User: A lone tyrosine sits on a strand beside a leucine-rich helix at this site on the target, a Tir chaperone (CesT) family protein from Comamonadaceae.

The target sequence is: MNAIPSSPSPEAATRAQTDFLSQLALHIGVPVDSGFSLIAPHVVKGPAGLACRFHLHAERAAVLPEVLLPMAAQELAGAEVLKLLTLQAAILKEFGGYLGASAEGLLQLSSLSWIESPQDAATAMDMLNSLGVRVLQALVDEAVPASAPASA

The starting minibinder is: SKKEDFKEDIKKEGLEDEEEILSRIDKLSDKQFSEFKNLLIESFETGEGHDELTADEIMKITLDKIENS

Computed backbone of the complex, before any changes:
């Protein structure tokens, strides 16, 4: 899933999508009539303090959760790129998550597949938040100058 | 050098195809190494193959692109 289609506006959403978002809002802990505040490009603060959002499927009552990391993908050092490559395999294999870059150019974690259950979407978001913290910690450790060459 | 620093980082990670990857990286010119790193970063932006491939496989595919260009 390399490109995320634009989510429908509230005016274009079906009843099934609106009901889905109301249930998702309940599980996330925002007002049930504010489900579209969870949809990109809007973000909410997740349980671990990272920016979170969902993409809503254009036609189905399904979402892709995303957690944004405060790291610009284009500013990664070589060691950080290598670390991310090795973490990607583990994240995909063990958790069904995907490490990529957002439309804004930030590193992000997202679900690999559309989620059609509001409860499962909220659970996936919690898991992506936890993974996001672990990814950030791994990247901070790589930024410590172990070899001490000044990067030009 | 940036190439040698990256090779040391590979050794720390313990990739399955480490010896092949290190040897191929060592043969890259400075210009080729810079392009190799740029292509790795671009792979995250596009997600090409990341849902199917290991880090070793992504690196080898990227090396193939550099070596065949």
């Amino acid at each position: 899933m390399n490109a995320i289609p634009s989510s429908p506006s509230p005016e274009a959403a079906t009843r099934a999508q609106t009901d889905f978002l109301s249930q998702l809002a309940l599980h996330i802990g925002v007002p049930v009539d504010s489900g579209f505040s969870l949809i990109a490009p809007h973000v909410v603060k997740g349980p671990a303090g990272l920016a979170c959002r969902f993409h809503l499927h254009a036609e189905r009552a399904a979402v892709l959760p995303e957690v944004l990391l405060p790291m610009a993908a284009q500013e990664l050092a070589g060691a950080e790129v290598l670390k991310l490559l090795t973490l990607q395999a583990a994240i995909l294999k063990e958790f069904g998550g995907y490490l990529g870059a957002s439309a804004e150019g930030l590193l992000q974690l997202s679900s690999l597949s559309w989620i059609e259950s509001p409860q499962d979407a909220a659970t996936a978001m919690d898991m992506l938040n936890s993974l996001g913290v672990r990814v950030l910690q791994a990247l901070v450790d790589e930024a410590v100058p172990a070899s001490a060459p000044a990067s030009a | 050098s940036k190439k040698e620093d990256f090779k040391e980082d590979i050794k720390k990670e313990g990739l399955e195809d480490e010896e092949e990857i290190l040897s191929r990286i060592d043969k890259l010119s400075d210009k080729q190494f810079s392009e190799f790193k740029n292509l790795l970063i671009e792979s995250f932006e596009t997600g090409e193959g990341h849902d199917e491939l290991t880090a070793d496989e992504i690196m080898k595919i990227t090396l193939d692109k550099i070596e065949n260009s």

How do the two fit together?

Reply: All structures and outcomes here are predicted rather than measured, so real binding may differ. The starting design has no reliable placement on the target.

User: The first round puts isoleucine in place of the binder's Phe6. What happens?

Reply: Phe6 lies in helix 1, with no contacts that can be trusted. The variant ranks worse than the start and is dropped. Its placement is also uncertain, so contacts cannot explain the loss.

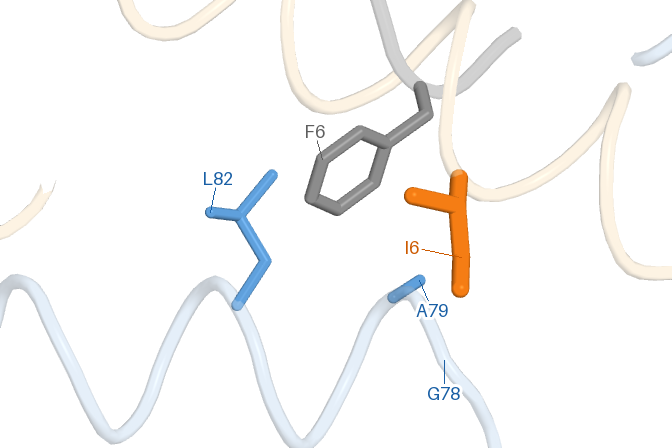
Isoleucine (orange) in place of Phe6 (gray), with target Gly78, Ala79 and Leu82 (blue). These views use one predicted model apiece and draw its polar contacts as dashes; only those that persist from model to model count as bonds in the text.

User: What about aspartate in place of Glu45?

Reply: This glutamate in binder helix 3 has no dependable partners either. The ranking is about the same, and the start stays. Shortening the acid leaves the binder's position unresolved.

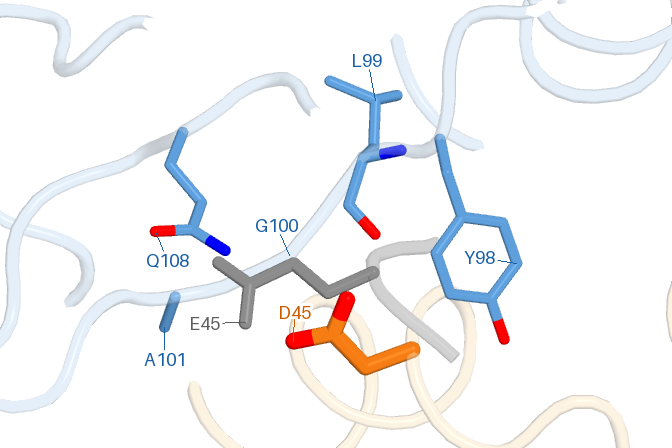
Aspartate in place of Glu45, with the old binder overlaid on the new pose near target Tyr98 to Ala101.

User: And glutamine in place of Glu45?

Reply: This removes the charge from the same binder residue while keeping its length. It ranks roughly level with the start and is not kept. With the binder still unplaced, neither length nor charge seems to matter much here.

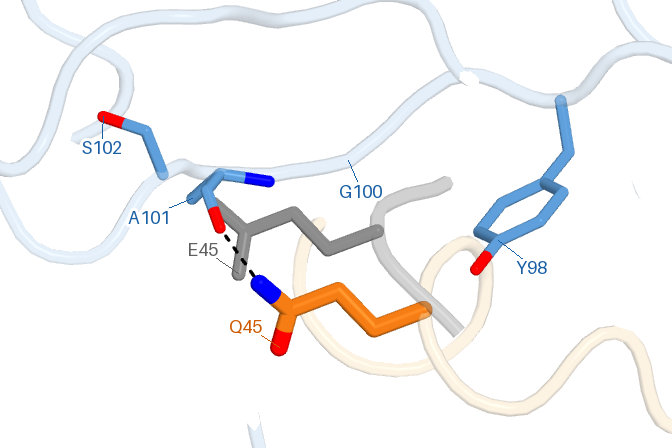
Glutamine in place of Glu45, with the old binder overlaid on the new pose near target Tyr98, Ala101 and Ser102.

User: How does lysine in place of His50 fare?

Reply: His50 sits in a binder loop, its contacts undefined. The mutation ranks better, giving the best design so far. The binder now has a credible placement, with Lys50 against target Tyr98. Lysine's long, flexible chain and positive tip may suit that aromatic ring.

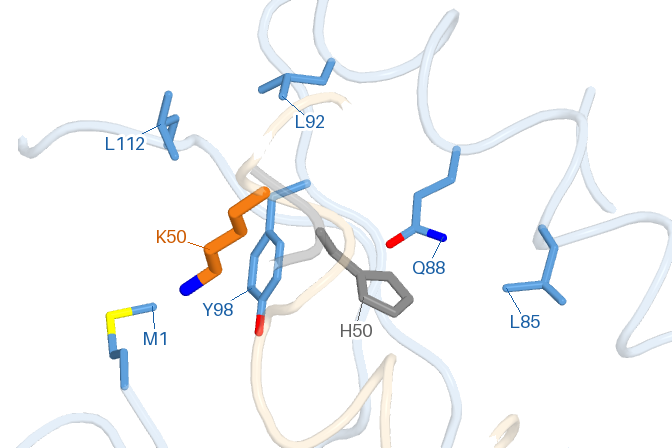
Lysine in place of His50, with target Gln88, Leu92, Tyr98 and Leu112.

User: With Lys50 carried forward, what does lysine in place of Asp51 do?

Reply: Asp51, next along the binder loop, makes no lasting contact with the target. The variant ranks far worse, and its placement becomes uncertain. Contacts do not explain this, though reversing the charge might disturb the loop that presents Lys50.

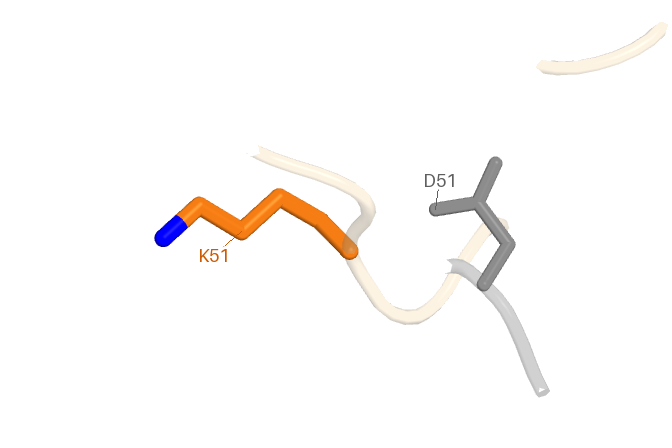
Lysine in place of Asp51, overlaid on the earlier pose, with no target residue close enough to draw.

User: What about tyrosine in place of Glu13?

Reply: From binder helix 1, Glu13 rests against target Leu82 and Thr86. Tyrosine ranks far worse, leaving no clear binding mode. The ring may fit poorly, or the acid may be needed near the target's positive Lys83.

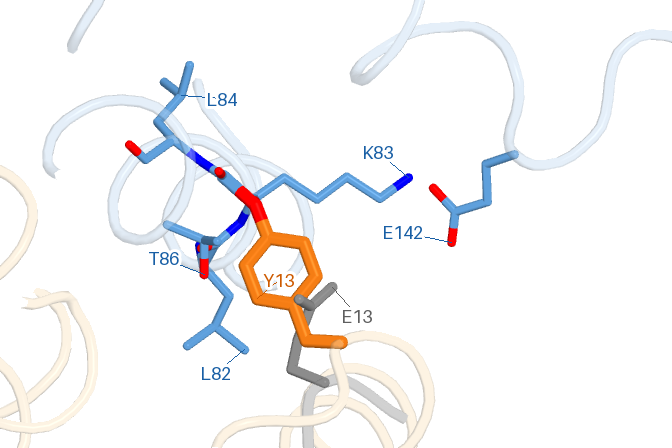
Tyrosine in place of Glu13, with target Leu82, Lys83, Thr86 and Glu142.

User: And asparagine in place of Leu15?

Reply: This binder loop leucine only grazes target Thr86. The result ranks far worse and has no settled position. So slight a contact hardly accounts for that, and leucine may instead support the binder's own fold.

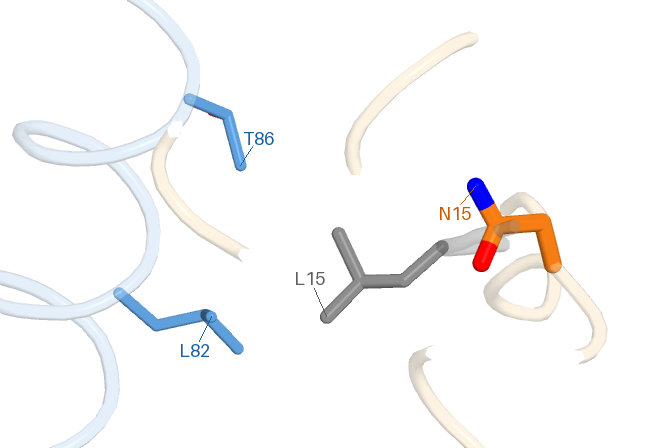
Asparagine in place of Leu15, overlaid on the earlier pose near target Leu82 and Thr86.

User: What comes of asparagine in place of Asp9?

Reply: Asp9, in binder helix 1, lies against target Ala79. With asparagine the design ranks far worse and cannot be placed reliably. The two side chains are nearly the same shape, which suggests that the negative charge matters.

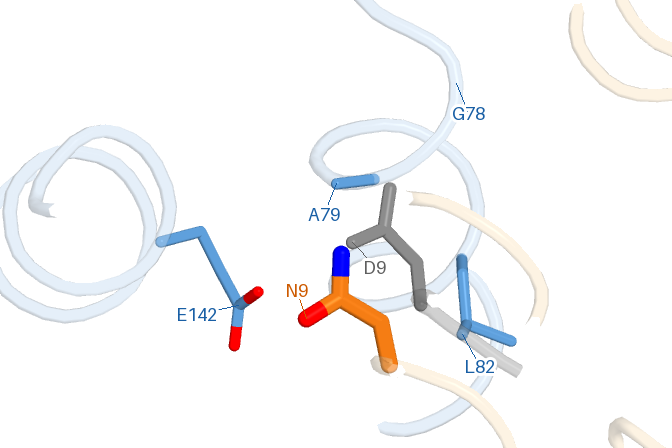
Asparagine in place of Asp9, with target Gly78, Ala79 and Leu82.

User: How about valine in place of Glu13?

Reply: The binder still has its glutamate against target Leu82 and Thr86. Valine ranks far worse, with no trustworthy interface. Since a small side chain fares like a large ring, the missing acid is a likelier cause than crowding.

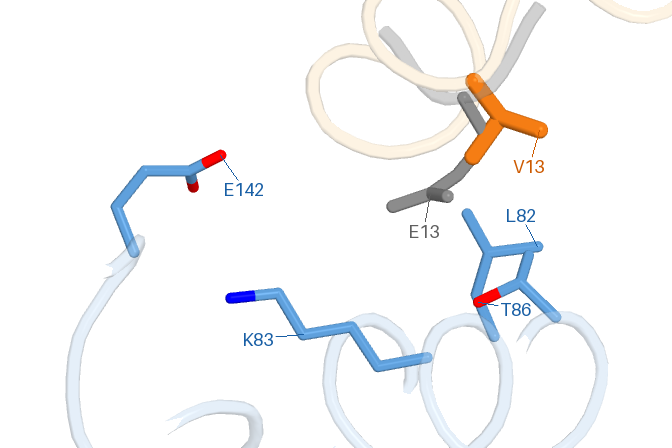
Valine in place of Glu13, with target Leu82, Lys83 and Thr86.

User: And phenylalanine in place of Asp9?

Reply: Here a large hydrophobic group replaces the binder acid touching target Ala79. It ranks far worse, and the complex loses definition. As with asparagine, the charge is gone, and an acid may be favored near the start of a target helix, where backbone NH groups are exposed.

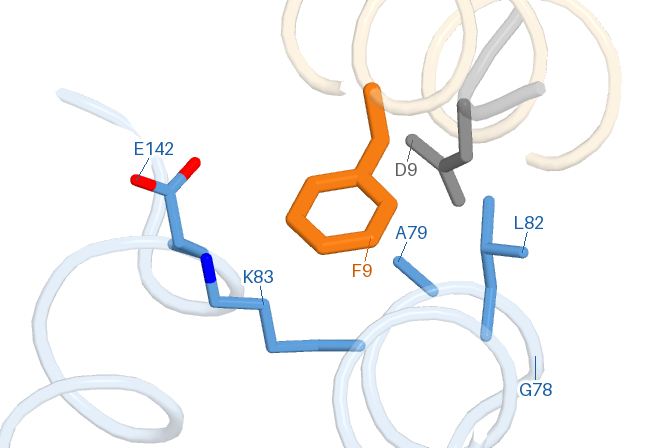
Phenylalanine in place of Asp9, with target Gly78, Ala79, Leu82 and Lys83.

User: What does arginine in place of Leu40 do?

Reply: Leu40, in binder helix 3, nestles against target Val81 and Leu85. This round's variant ranks far worse and lacks a dependable placement. Burying a charge against those nonpolar side chains is probably costly.

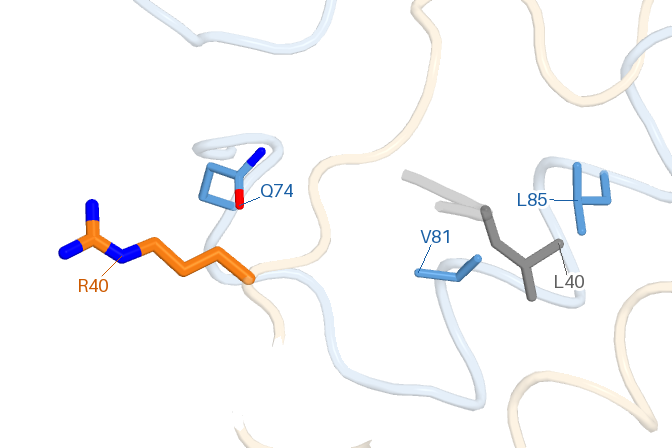
Arginine in place of Leu40, overlaid on the earlier pose near target Gln74, Val81 and Leu85.

User: What about lysine in place of Glu13?

Reply: This reverses the binder's charge beside target Leu82 and Thr86. Lysine ranks far worse, with the placement again in doubt. A long, flexible chain is apparently not enough: all three replacements remove the acid, and this one may also repel target Lys83.

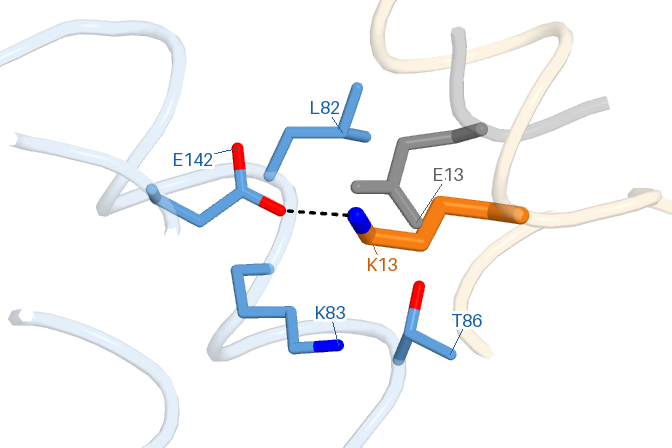
Lysine in place of Glu13, with target Leu82, Lys83, Thr86 and Glu142.

User: And aspartate in place of Ser43?

Reply: Ser43, in binder helix 3, just brushes target Leu85. The mutation ranks far worse, and no clear arrangement emerges. A carboxylate is hard to strip of water, so it may be unwelcome at the edge of this hydrophobic patch.

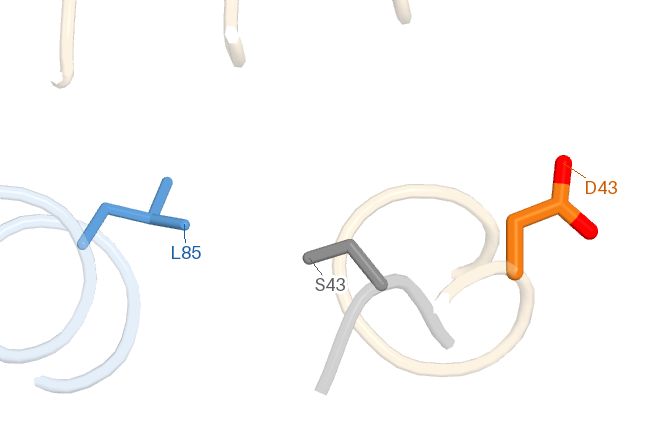
Aspartate in place of Ser43, overlaid on the earlier pose near target Leu85.

User: How does histidine in place of Leu40 fare?

Reply: The binder's leucine still covers target Val81 and Leu85. Histidine ranks far worse and leaves the interface unresolved. Taken with arginine, this suggests that the patch prefers an aliphatic partner to a polar one, even one that is mostly uncharged.

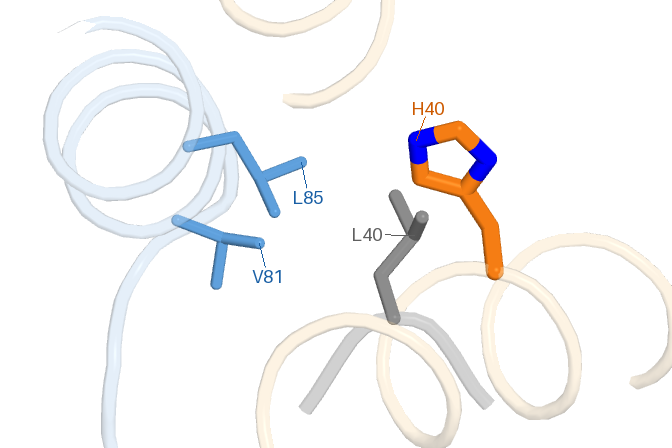
Histidine in place of Leu40, overlaid on the earlier pose near target Val81 and Leu85.

User: What about isoleucine in place of Leu53?

Reply: Leu53, in a binder loop, lightly touches target Ala89. The design ranks worse, and its placement is no longer secure. The contacts say little about why, though branching nearer the backbone could alter the loop. Lys50 remains the only mutation kept.

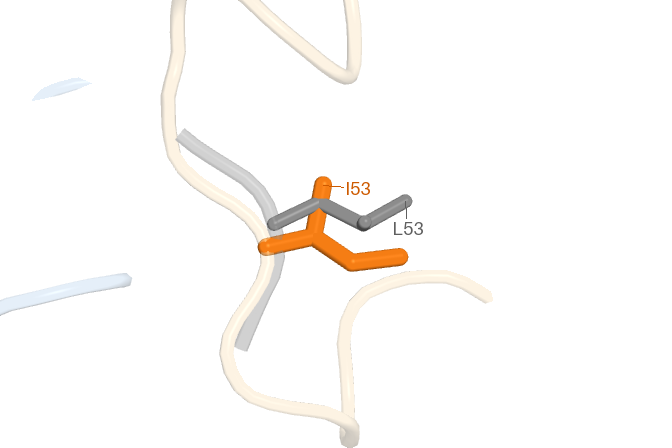
Isoleucine in place of Leu53, with no target residue close enough to draw.

User: And glycine in place of Glu52?

Reply: Glu52, in the same binder loop, skims target Leu92 and Lys93. Glycine ranks far better, making this the best design so far. Gly52 only grazes target Leu92, while elsewhere binder Lys37 gains a hydrogen bond to the backbone of target Leu76. Glycine's backbone freedom may let the loop relax and helix 3 seat more comfortably.

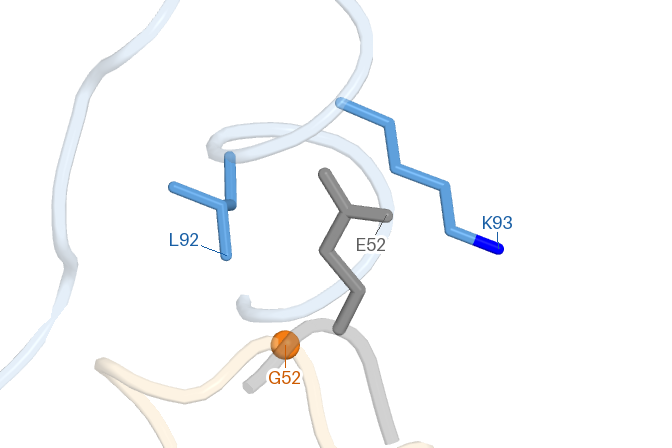
Glycine in place of Glu52, with target Leu92 and Lys93.

User: With Lys50 and Gly52 kept, what does threonine in place of Leu15 do?

Reply: Binder Leu15 still has only a glancing contact with target Thr86. Threonine ranks far worse and is dropped. It has no steady target partner, and although binder Glu45 now meets target Ala101, the bond from binder Lys37 to target Leu76 disappears. Like asparagine, threonine may be too polar to do leucine's job within the binder.

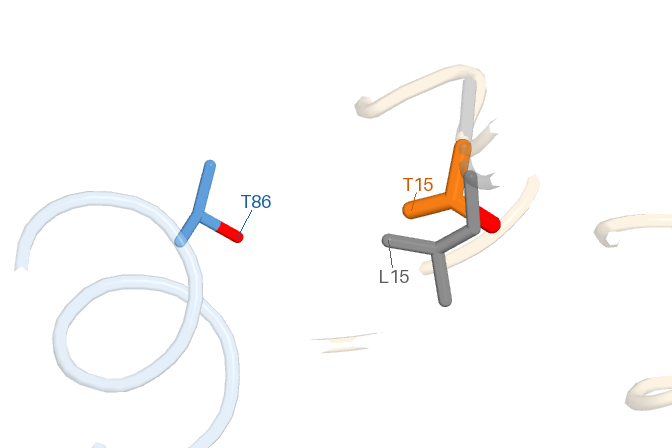
Threonine in place of Leu15, with target Thr86.

User: How about asparagine in place of Phe44?

Reply: Phe44, in binder helix 3, sits among target Leu84, Leu85, Gln88 and Gly100. Its backbone forms hydrogen bonds with target Tyr98 and the backbone of target Ala101. The variant ranks far worse and has no reliable placement. A small amide probably cannot fill the ring's space, and the backbone bonds may depend on that anchoring.

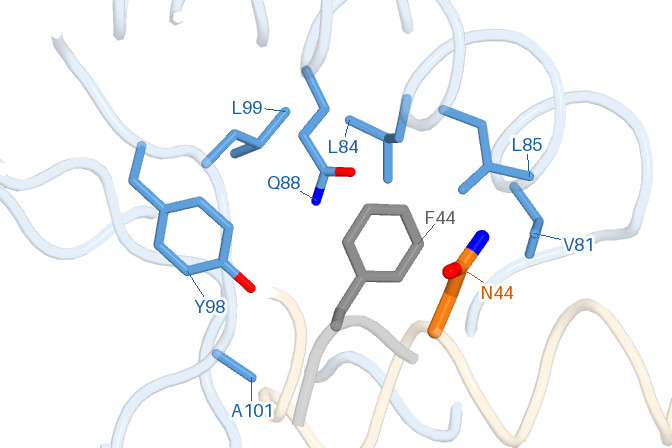
Asparagine in place of Phe44, overlaid on the earlier pose near target Leu84, Leu85, Gln88, Tyr98 and Ala101.

User: And phenylalanine in place of Lys37?

Reply: Lys37, in binder helix 3, donates a hydrogen bond to the backbone of target Leu76. Phenylalanine ranks better and is carried forward. That bond is gone, and the ring lies against target Gly78 and Val81. Glycine leaves room for a flat ring, and covering this nonpolar surface plausibly outweighs the lost bond.

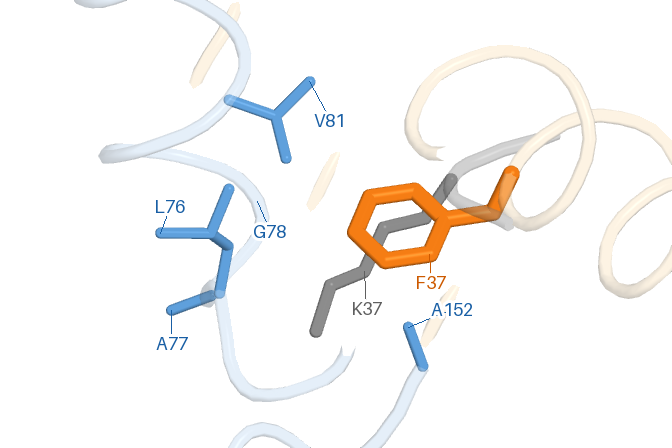
Phenylalanine in place of Lys37, with target Leu76, Ala77, Gly78 and Val81.

User: Which design is best overall?

Reply: It has lysine in place of His50, glycine in place of Glu52 and phenylalanine in place of Lys37. It ranks far better than the start, and its interface is predicted with confidence.

Its sequence is: SKKEDFKEDIKKEGLEDEEEILSRIDKLSDKQFSEFFNLLIESFETGEGKDGLTADEIMKITLDKIENS

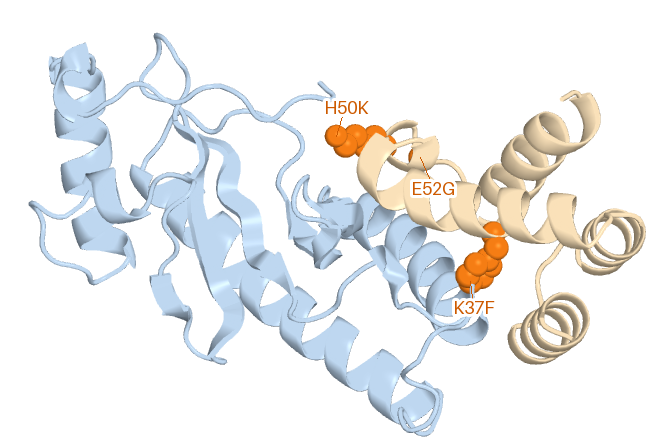
The whole final complex, with the target pale blue, the binder pale orange and the side chains that differ from the start as orange spheres.

User: What does this target want from a binder?

Reply: The predictions favor hydrophobic cover for the target helix running through Val81, Leu82 and Leu85. In the final design, binder Phe37 and Leu40 meet target Val81; binder Phe6, Ile10 and Met59 meet target Leu82; and binder Phe44, Ala55 and Ile58 meet target Leu85. Of these, Ile10, Ala55, Ile58 and Met59 are never varied, so their importance is inferred from contacts alone.

Binder Phe44 appears to be the aromatic anchor, joining that packing to hydrogen bonds from its backbone to target Tyr98 and Ala101. Nearby, lysine is favored at binder position 50, against target Tyr98 and Leu112, with glycine at position 52 in the same loop.

Acids are preferred at binder positions 9 and 13. In the final design, Asp9 forms a hydrogen bond with the backbone of target Ala79. Glu13 makes a salt bridge with target Lys83 and a hydrogen bond with target Thr86, despite the like charge of target Glu142 close by.

The predictions disfavor removing those acids, putting polar side chains at binder positions 40 or 44, or adding an acid at 43. They also favor keeping the binder's loop residues Leu15, Asp51 and Leu53, even though these make little or no contact with the target.